Side-chain swaps in a minibinder for a Sphingomonas MarR-type protein

The target is an HTH marR-type domain-containing protein from Sphingomonas.

Target sequence: MFVEPRWDMLLDLYVARLKELKISVSSLCVAANIPTTTALRHIAELVQHGEIKRTPDPTDQRRAFLDLSDHTFARMNDWIDHCL

Starting binder: MSYLEQAKEAIDDFFRKVKEEGLSSKEAQKLFLKKLSEAMKILKKAKKEGDEDVMEINAAILKFLFNVARMYPTKENKKILKDFVNNIKKEAQ

Predicted complex (target, then binder):
Amino acid sequence: MFVEPRWDMLLDLYVARLKELKISVSSLCVAANIPTTTALRHIAELVQHGEIKRTPDPTDQRRAFLDLSDHTFARMNDWIDHCL
Amino acid sequence: MSYLEQAKEAIDDFFRKVKEEGLSSKEAQKLFLKKLSEAMKILKKAKKEGDEDVMEINAAILKFLFNVARMYPTKENKKILKDFVNNIKKEAQ
């Protein structure tokens, strides 16, 4: 069985991308249901590896939004359509 | 209990029973379809009420379908996953 917080975060972002919704860093941390410092570390790793993108909120400098990179979104779509 | 907690409980019950009760693949498939039906009803209620948990319930169900399609990679289970994803895409339009 495939259970891992980074995969859970990617799936949350995948659903958000499909629904055309923006997710803040704080919202994803709350949704992850793990310690906030651990969630932030995972987010940083995903950003560093190009799996997700972090974009500052232009109207509130203290808030940032997260989205899948186009590459990761395309890979997840392709994987669901062809590799399962 | 929130809609999200209700959906997660149905999903957790499936995995708990599969692990603890030694279900055959046929028994697991029957239980899967039952628990999926429960989770989908909860999602439908959450959507109808404009519940803030709808995104998280969609994600929980997607994770459920993905894991089941990996554990029991039948054509039926793969189609269920694909149909769920396509329905999310259609609703976003």
């Amino acid at each position: 069985m495939f259970v891992e917080p980074r995969w859970d975060m990617l799936l949350d972002l995948y659903v958000a991308r499909l629904k055309e919704l923006k997710i803040s860093v704080s919202s994803l941390c709350v949704a992850a249901n793990i310690p906030t410092t651990t969630a932030l570390r995972h987010i940083a790793e995903l950003v560093q590896h190009g799996e997700i993108k972090r974009t500052p909120d232009p109207t509130d400098q203290r808030r940032a939004f997260l989205d899948l990179s186009d590459h990761t979104f395309a890979r997840m779509n392709d994987w669901i359509d062809h590799c399962l | 209990m929130s809609y999200l907690e209700q959906a997660k409980e149905a999903i957790d019950d499936f995995f708990r029973k599969v692990k603890e009760e030694g279900l055959s693949s046929k028994e697991a498939q029957k239980l899967f379809l039952k628990k999926l039906s429960e989770a989908m009803k909860i999602l439908k209620k959450a959507k109808k009420e404009g519940d803030e948990d709808v995104m998280e319930i969609n994600a929980a169900i997607l994770k459920f379908l993905f894991n089941v399609a990996r554990m029991y990679p039948t054509k039926e289970n793969k189609k269920i996953l694909k149909d769920f994803v396509n329905n999310i895409k259609k609703e976003a339009q």

All structures and outcomes here are computed predictions, and none has been checked by experiment.

1. The starting binder is our first reference, meaning the best design so far. Does its F66V+V85M variant bind more strongly or more weakly? Prediction: More weakly. In the reference, binder F66 rests against target W7 and W79, and binder V85 against target Y14 and I80. The variant cannot be placed reliably on the target. Losing an aromatic ring and lengthening a compact side chain could each spoil the fit.

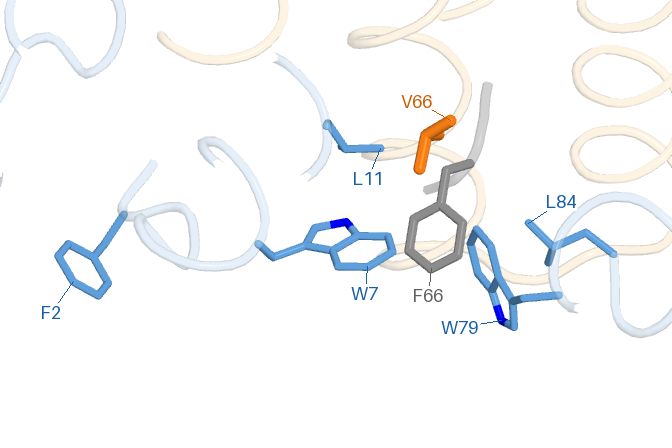
F66V near target W7 and W79, with the old side chain gray, the new one orange and target residues blue. These views use one predicted model apiece and draw its polar contacts as dashes; only those that persist from model to model count as bonds in the text.

2. Is K63L+F66Q+R70H an upgrade over the reference for binding? Prediction: No, a downgrade, with no dependable bound structure. Leucine cannot keep binder K63's salt bridges to target D8 and D12, and glutamine puts a polar group where F66 meets the target tryptophans. Either loss may matter; binder R70 has no consistent contact to lose.

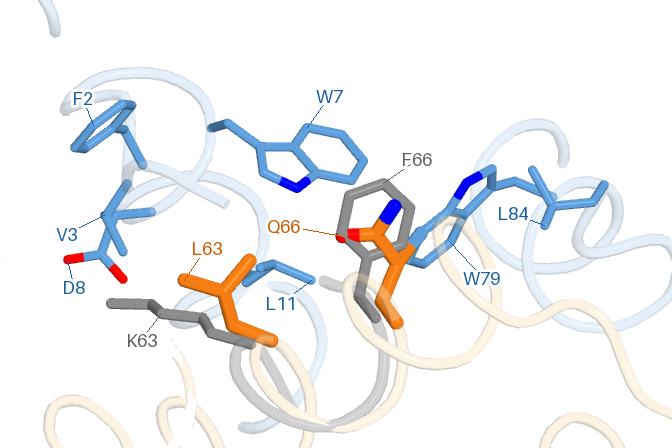
K63L+F66Q near target W7, D8, L11 and W79.

3. Say we build F15Y+V18M into the binder. Gain, loss, or no real change in binding? Prediction: No real change. Binder F15 touches target M1, a contact tyrosine does not maintain, while position 18 has no regular partner with either residue. This part of the binder's first helix seems to contribute little.

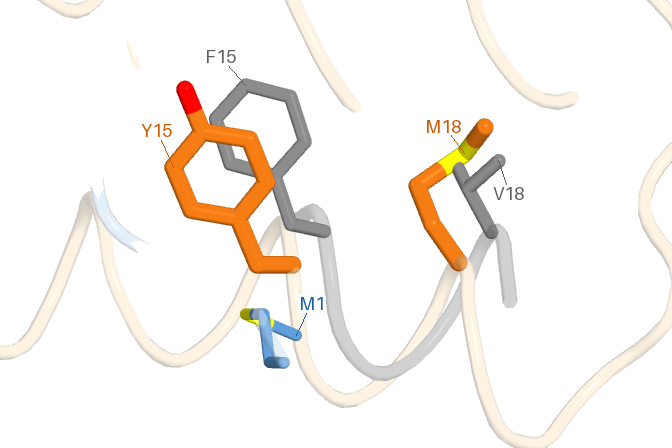
F15Y+V18M with target M1.

4. Which word fits the N58V variant's binding, stronger or weaker? Prediction: Neither; about equal. Binder N58 only grazes target V15 and K19, and valine makes no lasting contact. Elsewhere, binder E91 gains a salt bridge to target K19 while hydrogen bonds to target N77 and D81 disappear, changes that may offset each other.

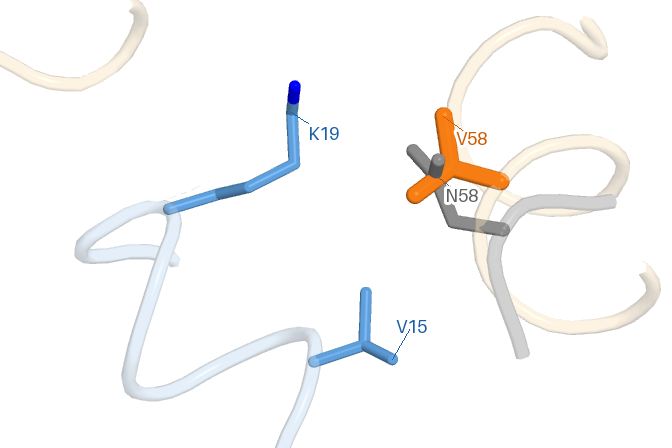
N58V near target V15 and K19.

5. Does N58Q+K63R improve on the reference's binding? Prediction: Yes, it's an upgrade. The longer binder Q58 reaches target K19 with a hydrogen bond. Binder R63 keeps the salt bridge to target D8 but not the one to D12. Binder I88 and E91 also engage target K19, and binder K78 meets target C83. These additions plausibly help, though neither swap can be credited alone. This variant becomes the reference.

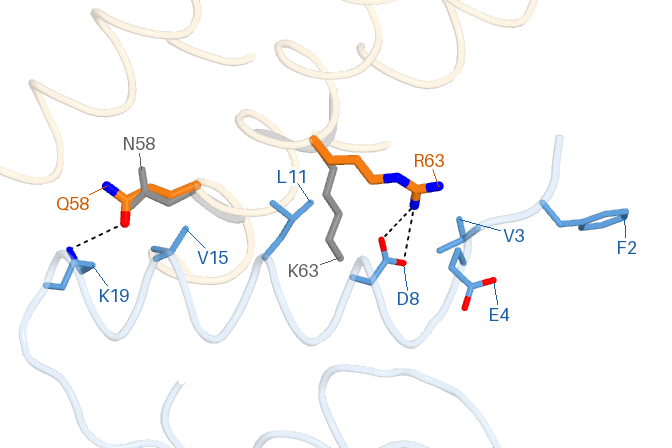
N58Q+K63R near target D8, L11, V15 and K19.

6. Suppose we introduce M55I+Q58Y+L81W. Does binding gain, lose or hold steady? Prediction: A large loss. Binder position 55 trades target I23 for L21, Y58 lies against target V15 and K19 without the hydrogen bond, and W81 reaches target W79 and L84 as well as I80. The contacts do not readily explain so large a drop, though the branched or bulkier side chains may fit awkwardly.

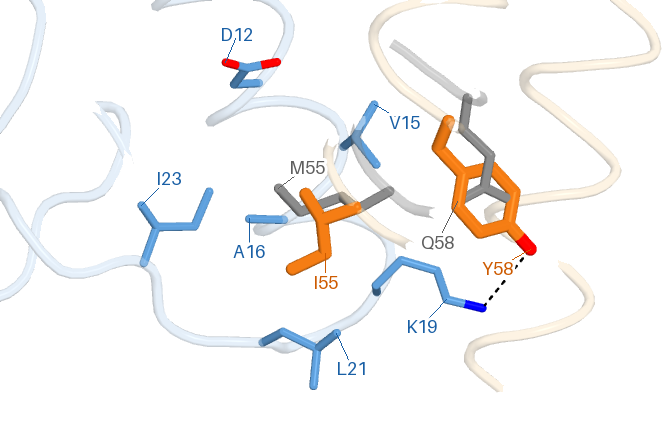
M55I+Q58Y near target V15, A16, K19, L21 and I23.

7. Is binding stronger or weaker with R63K+K78L? Prediction: About equal. Binder K63 forms salt bridges to both target D8 and D12. Binder L78 gives up a hydrogen bond to the backbone of target C83 and adds contact with W79. The binder also shifts, moving its M55 toward target K19 and L21. The two arrangements appear comparable, and the reference stays.

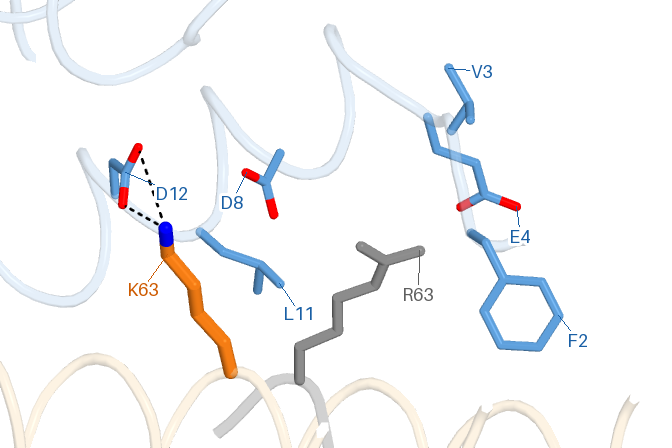
R63K near target D8, L11 and D12.

8. Is L33K+R63K+N67G a step up in binding? Prediction: Yes, a large one. Binder position 63 switches its salt bridge from target D8 to D12. Binder M55 picks up target K19 and L21, and A59 takes over its contact with target V15. Binder positions 33 and 67 make no persistent contact before or after, so any effect of theirs is probably indirect. The contacts leave the size and source of the gain unexplained. All three swaps enter the reference.

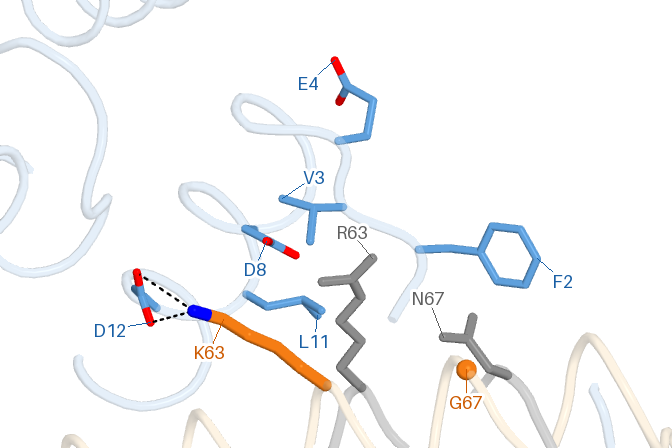
R63K+N67G near target E4, D8, L11 and D12.

9. Say we make L62W+K82Y. Gain, loss, or no real change in binding? Prediction: A large loss. Binder L62 nestles among target L11, Y14 and V15, while binder K82 touches target L84. Tryptophan may be too big for the leucine's hydrophobic niche, but the variant has no trustworthy placement, and the tyrosine could share the blame.

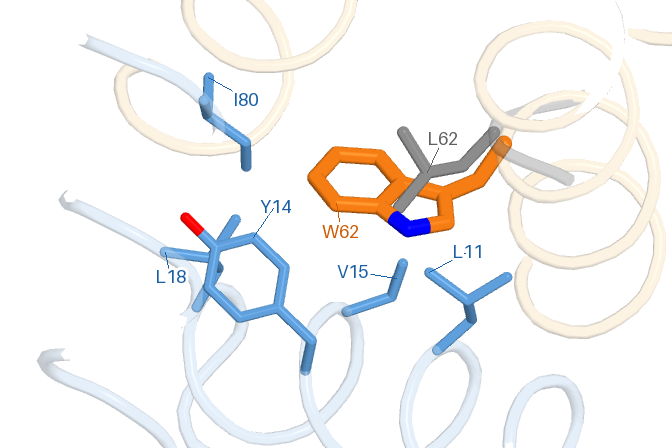
L62W near target L11, Y14, V15, L18 and I80.

10. Pick the word for the Q58K+F66L variant's binding: stronger or weaker? Prediction: Much weaker, with its position on the target uncertain. Lysine replaces binder Q58's hydrogen bond to target K19 with a potentially repulsive like charge. Leucine removes the ring with which binder F66 spans target W7, L11, W79 and I80. Both are plausible causes.

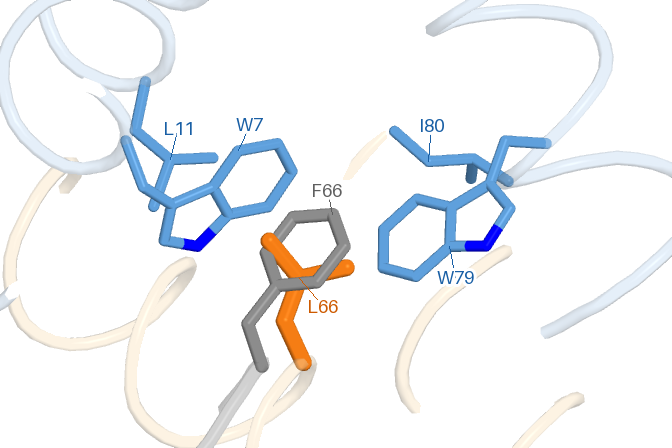
F66L near target W7, L11, W79 and I80.

11. Is V85A an upgrade for binding? Prediction: No, a steep downgrade. Binder V85 touches both target Y14 and I80, whereas alanine reaches only I80. Contacts with target L21 and L84 also vanish elsewhere. Because this swap stands alone, it suggests that valine's two methyl groups fill an important space between the proteins.

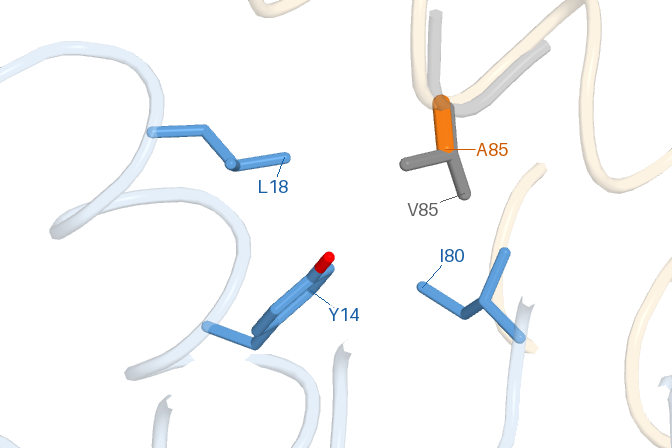
V85A near target Y14, L18 and I80.

12. Suppose the binder carries E56W. Does binding gain, lose or stay level? Prediction: A gain. Binder E56 has no stable partner, but tryptophan spreads across target D12, I23, S27 and A31. The broad ring probably helps by covering more surface, and removing a negative charge near target D12 may help too. Binder K89 also regains a hydrogen bond to target N77. The swap joins the reference.

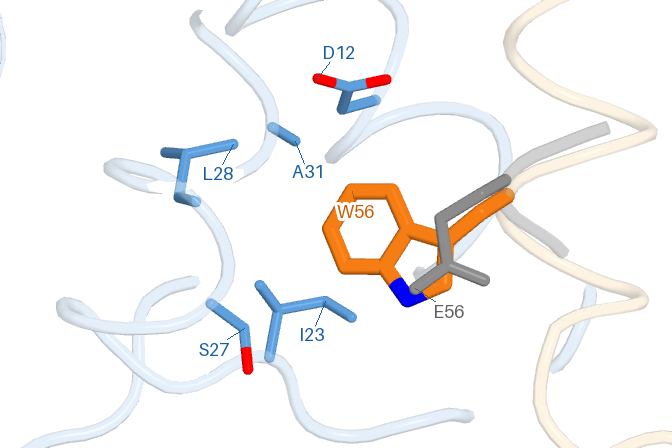
E56W near target D12, I23, S27 and A31.

13. Stronger or weaker binding for L81M+K82R? Prediction: Neither. Binder M81 keeps target I80 and adds C83. Binder R82 lies against target I80 and D81 but lacks lysine's hydrogen bond to the D81 backbone, and binder F66 loses touch with target L11 and I80. The gains and losses seem to balance, and the reference is unchanged.

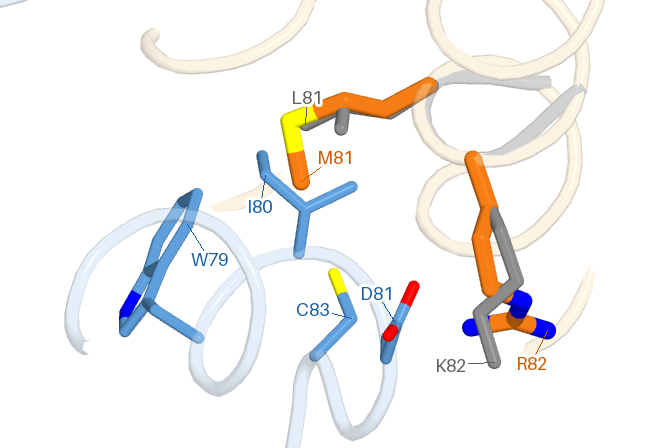
L81M+K82R near target W79, I80, D81 and C83.

14. Does A59S+T74S outdo the reference in binding? Prediction: No, it's a sideways move. Binder S59 keeps alanine's contacts with target D12 and V15 and adds a hydrogen bond to D12, which may only repay the cost of taking polar groups out of water. Binder position 74, in a loop, has no regular target contact either way.

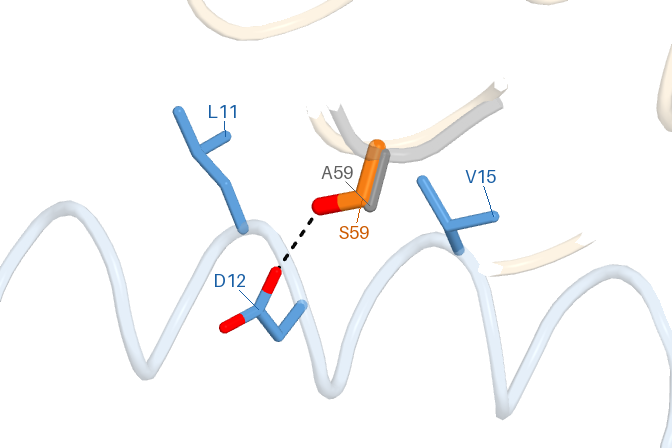
A59S near target L11, D12 and V15.

15. Say we put K78Y into the binder. Gain, loss, or no real change in binding? Prediction: No real change. Binder K78 has no settled contact in this reference, and tyrosine reaches target L84. That residue ends the target chain, where extra packing may be worth little.

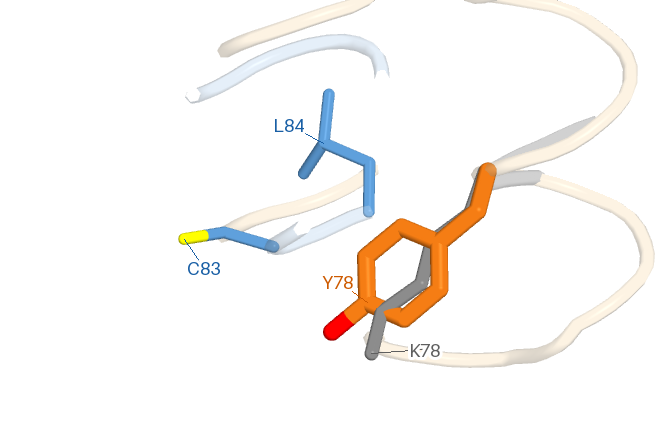
K78Y near target C83 and L84.

16. Does the Q58L variant bind more strongly or more weakly? Prediction: About equally. Binder L58 loses the hydrogen bond to target K19 but leans on both V15 and K19. The bond therefore looks dispensable, perhaps because nonpolar contact can stand in for it.

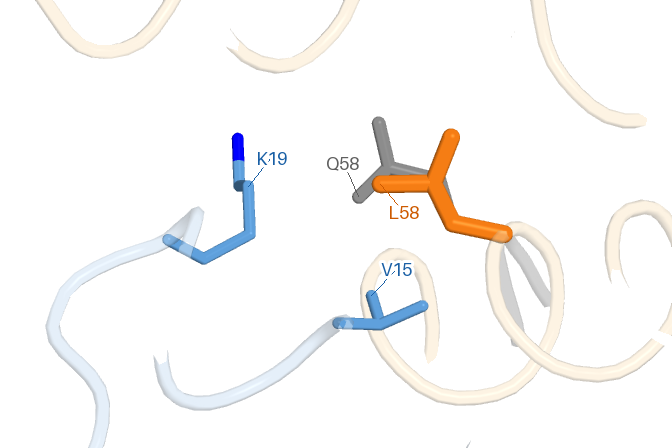
Q58L near target V15 and K19.

17. Is K30E+K33D an upgrade for binding? Prediction: No, a sideways move. Both positions lie on the binder's second helix, without sustained target contact before or after. Reversing both charges makes little difference, which suggests that a positive charge at binder position 33 is not essential.

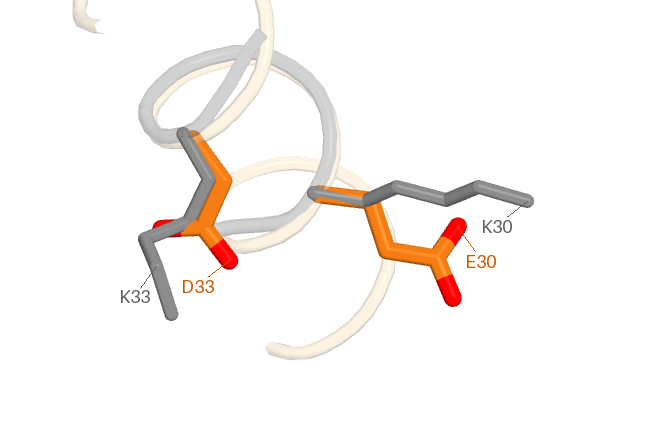
K30E+K33D, with no target residue close enough to be drawn.

The best design overall is variant 12, which carries L33K+E56W+N58Q+N67G relative to the start. It is predicted to bind far better than the starting binder, and its interface is modelled with confidence.

Final binder: MSYLEQAKEAIDDFFRKVKEEGLSSKEAQKLFKKKLSEAMKILKKAKKEGDEDVMWIQAAILKFLFGVARMYPTKENKKILKDFVNNIKKEAQ

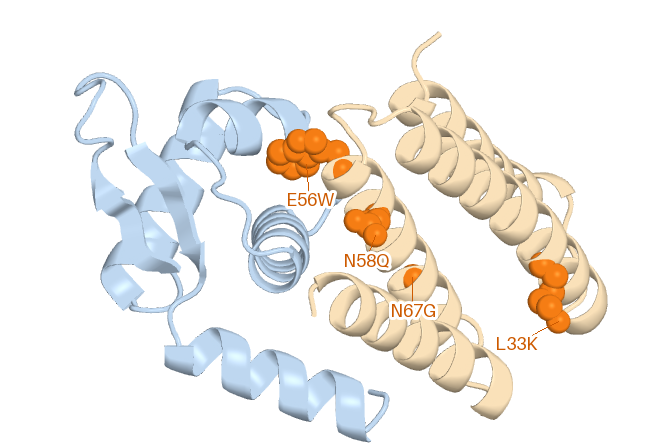
The final complex, with the target pale blue, the binder pale orange and side chains that differ from the start as orange spheres.

The predictions favor a hydrophobic face on the binder's third and fourth helices. The clearest evidence supports valine at binder position 85, against target Y14 and I80, and tryptophan at 56, over target D12, I23, S27 and A31. Combined swaps suggest, less firmly, keeping binder F66 against target W7, L11 and I80, binder L62 against target L11 and V15, and a flexible binder M55 near target A16, L21 and I23.

Around this core, the predictions favor a positive side chain at binder position 63, facing target D8 and D12. They accept alanine or serine at binder position 59, and glutamine or leucine at 58, beside target K19. Binder K33 and G67 are reasonable to retain, although their separate roles are unresolved. Above all, the predictions argue against shrinking binder V85. More tentatively, they warn against removing the ring at 66, placing tryptophan at 62 or 81, and putting lysine or tyrosine at 58.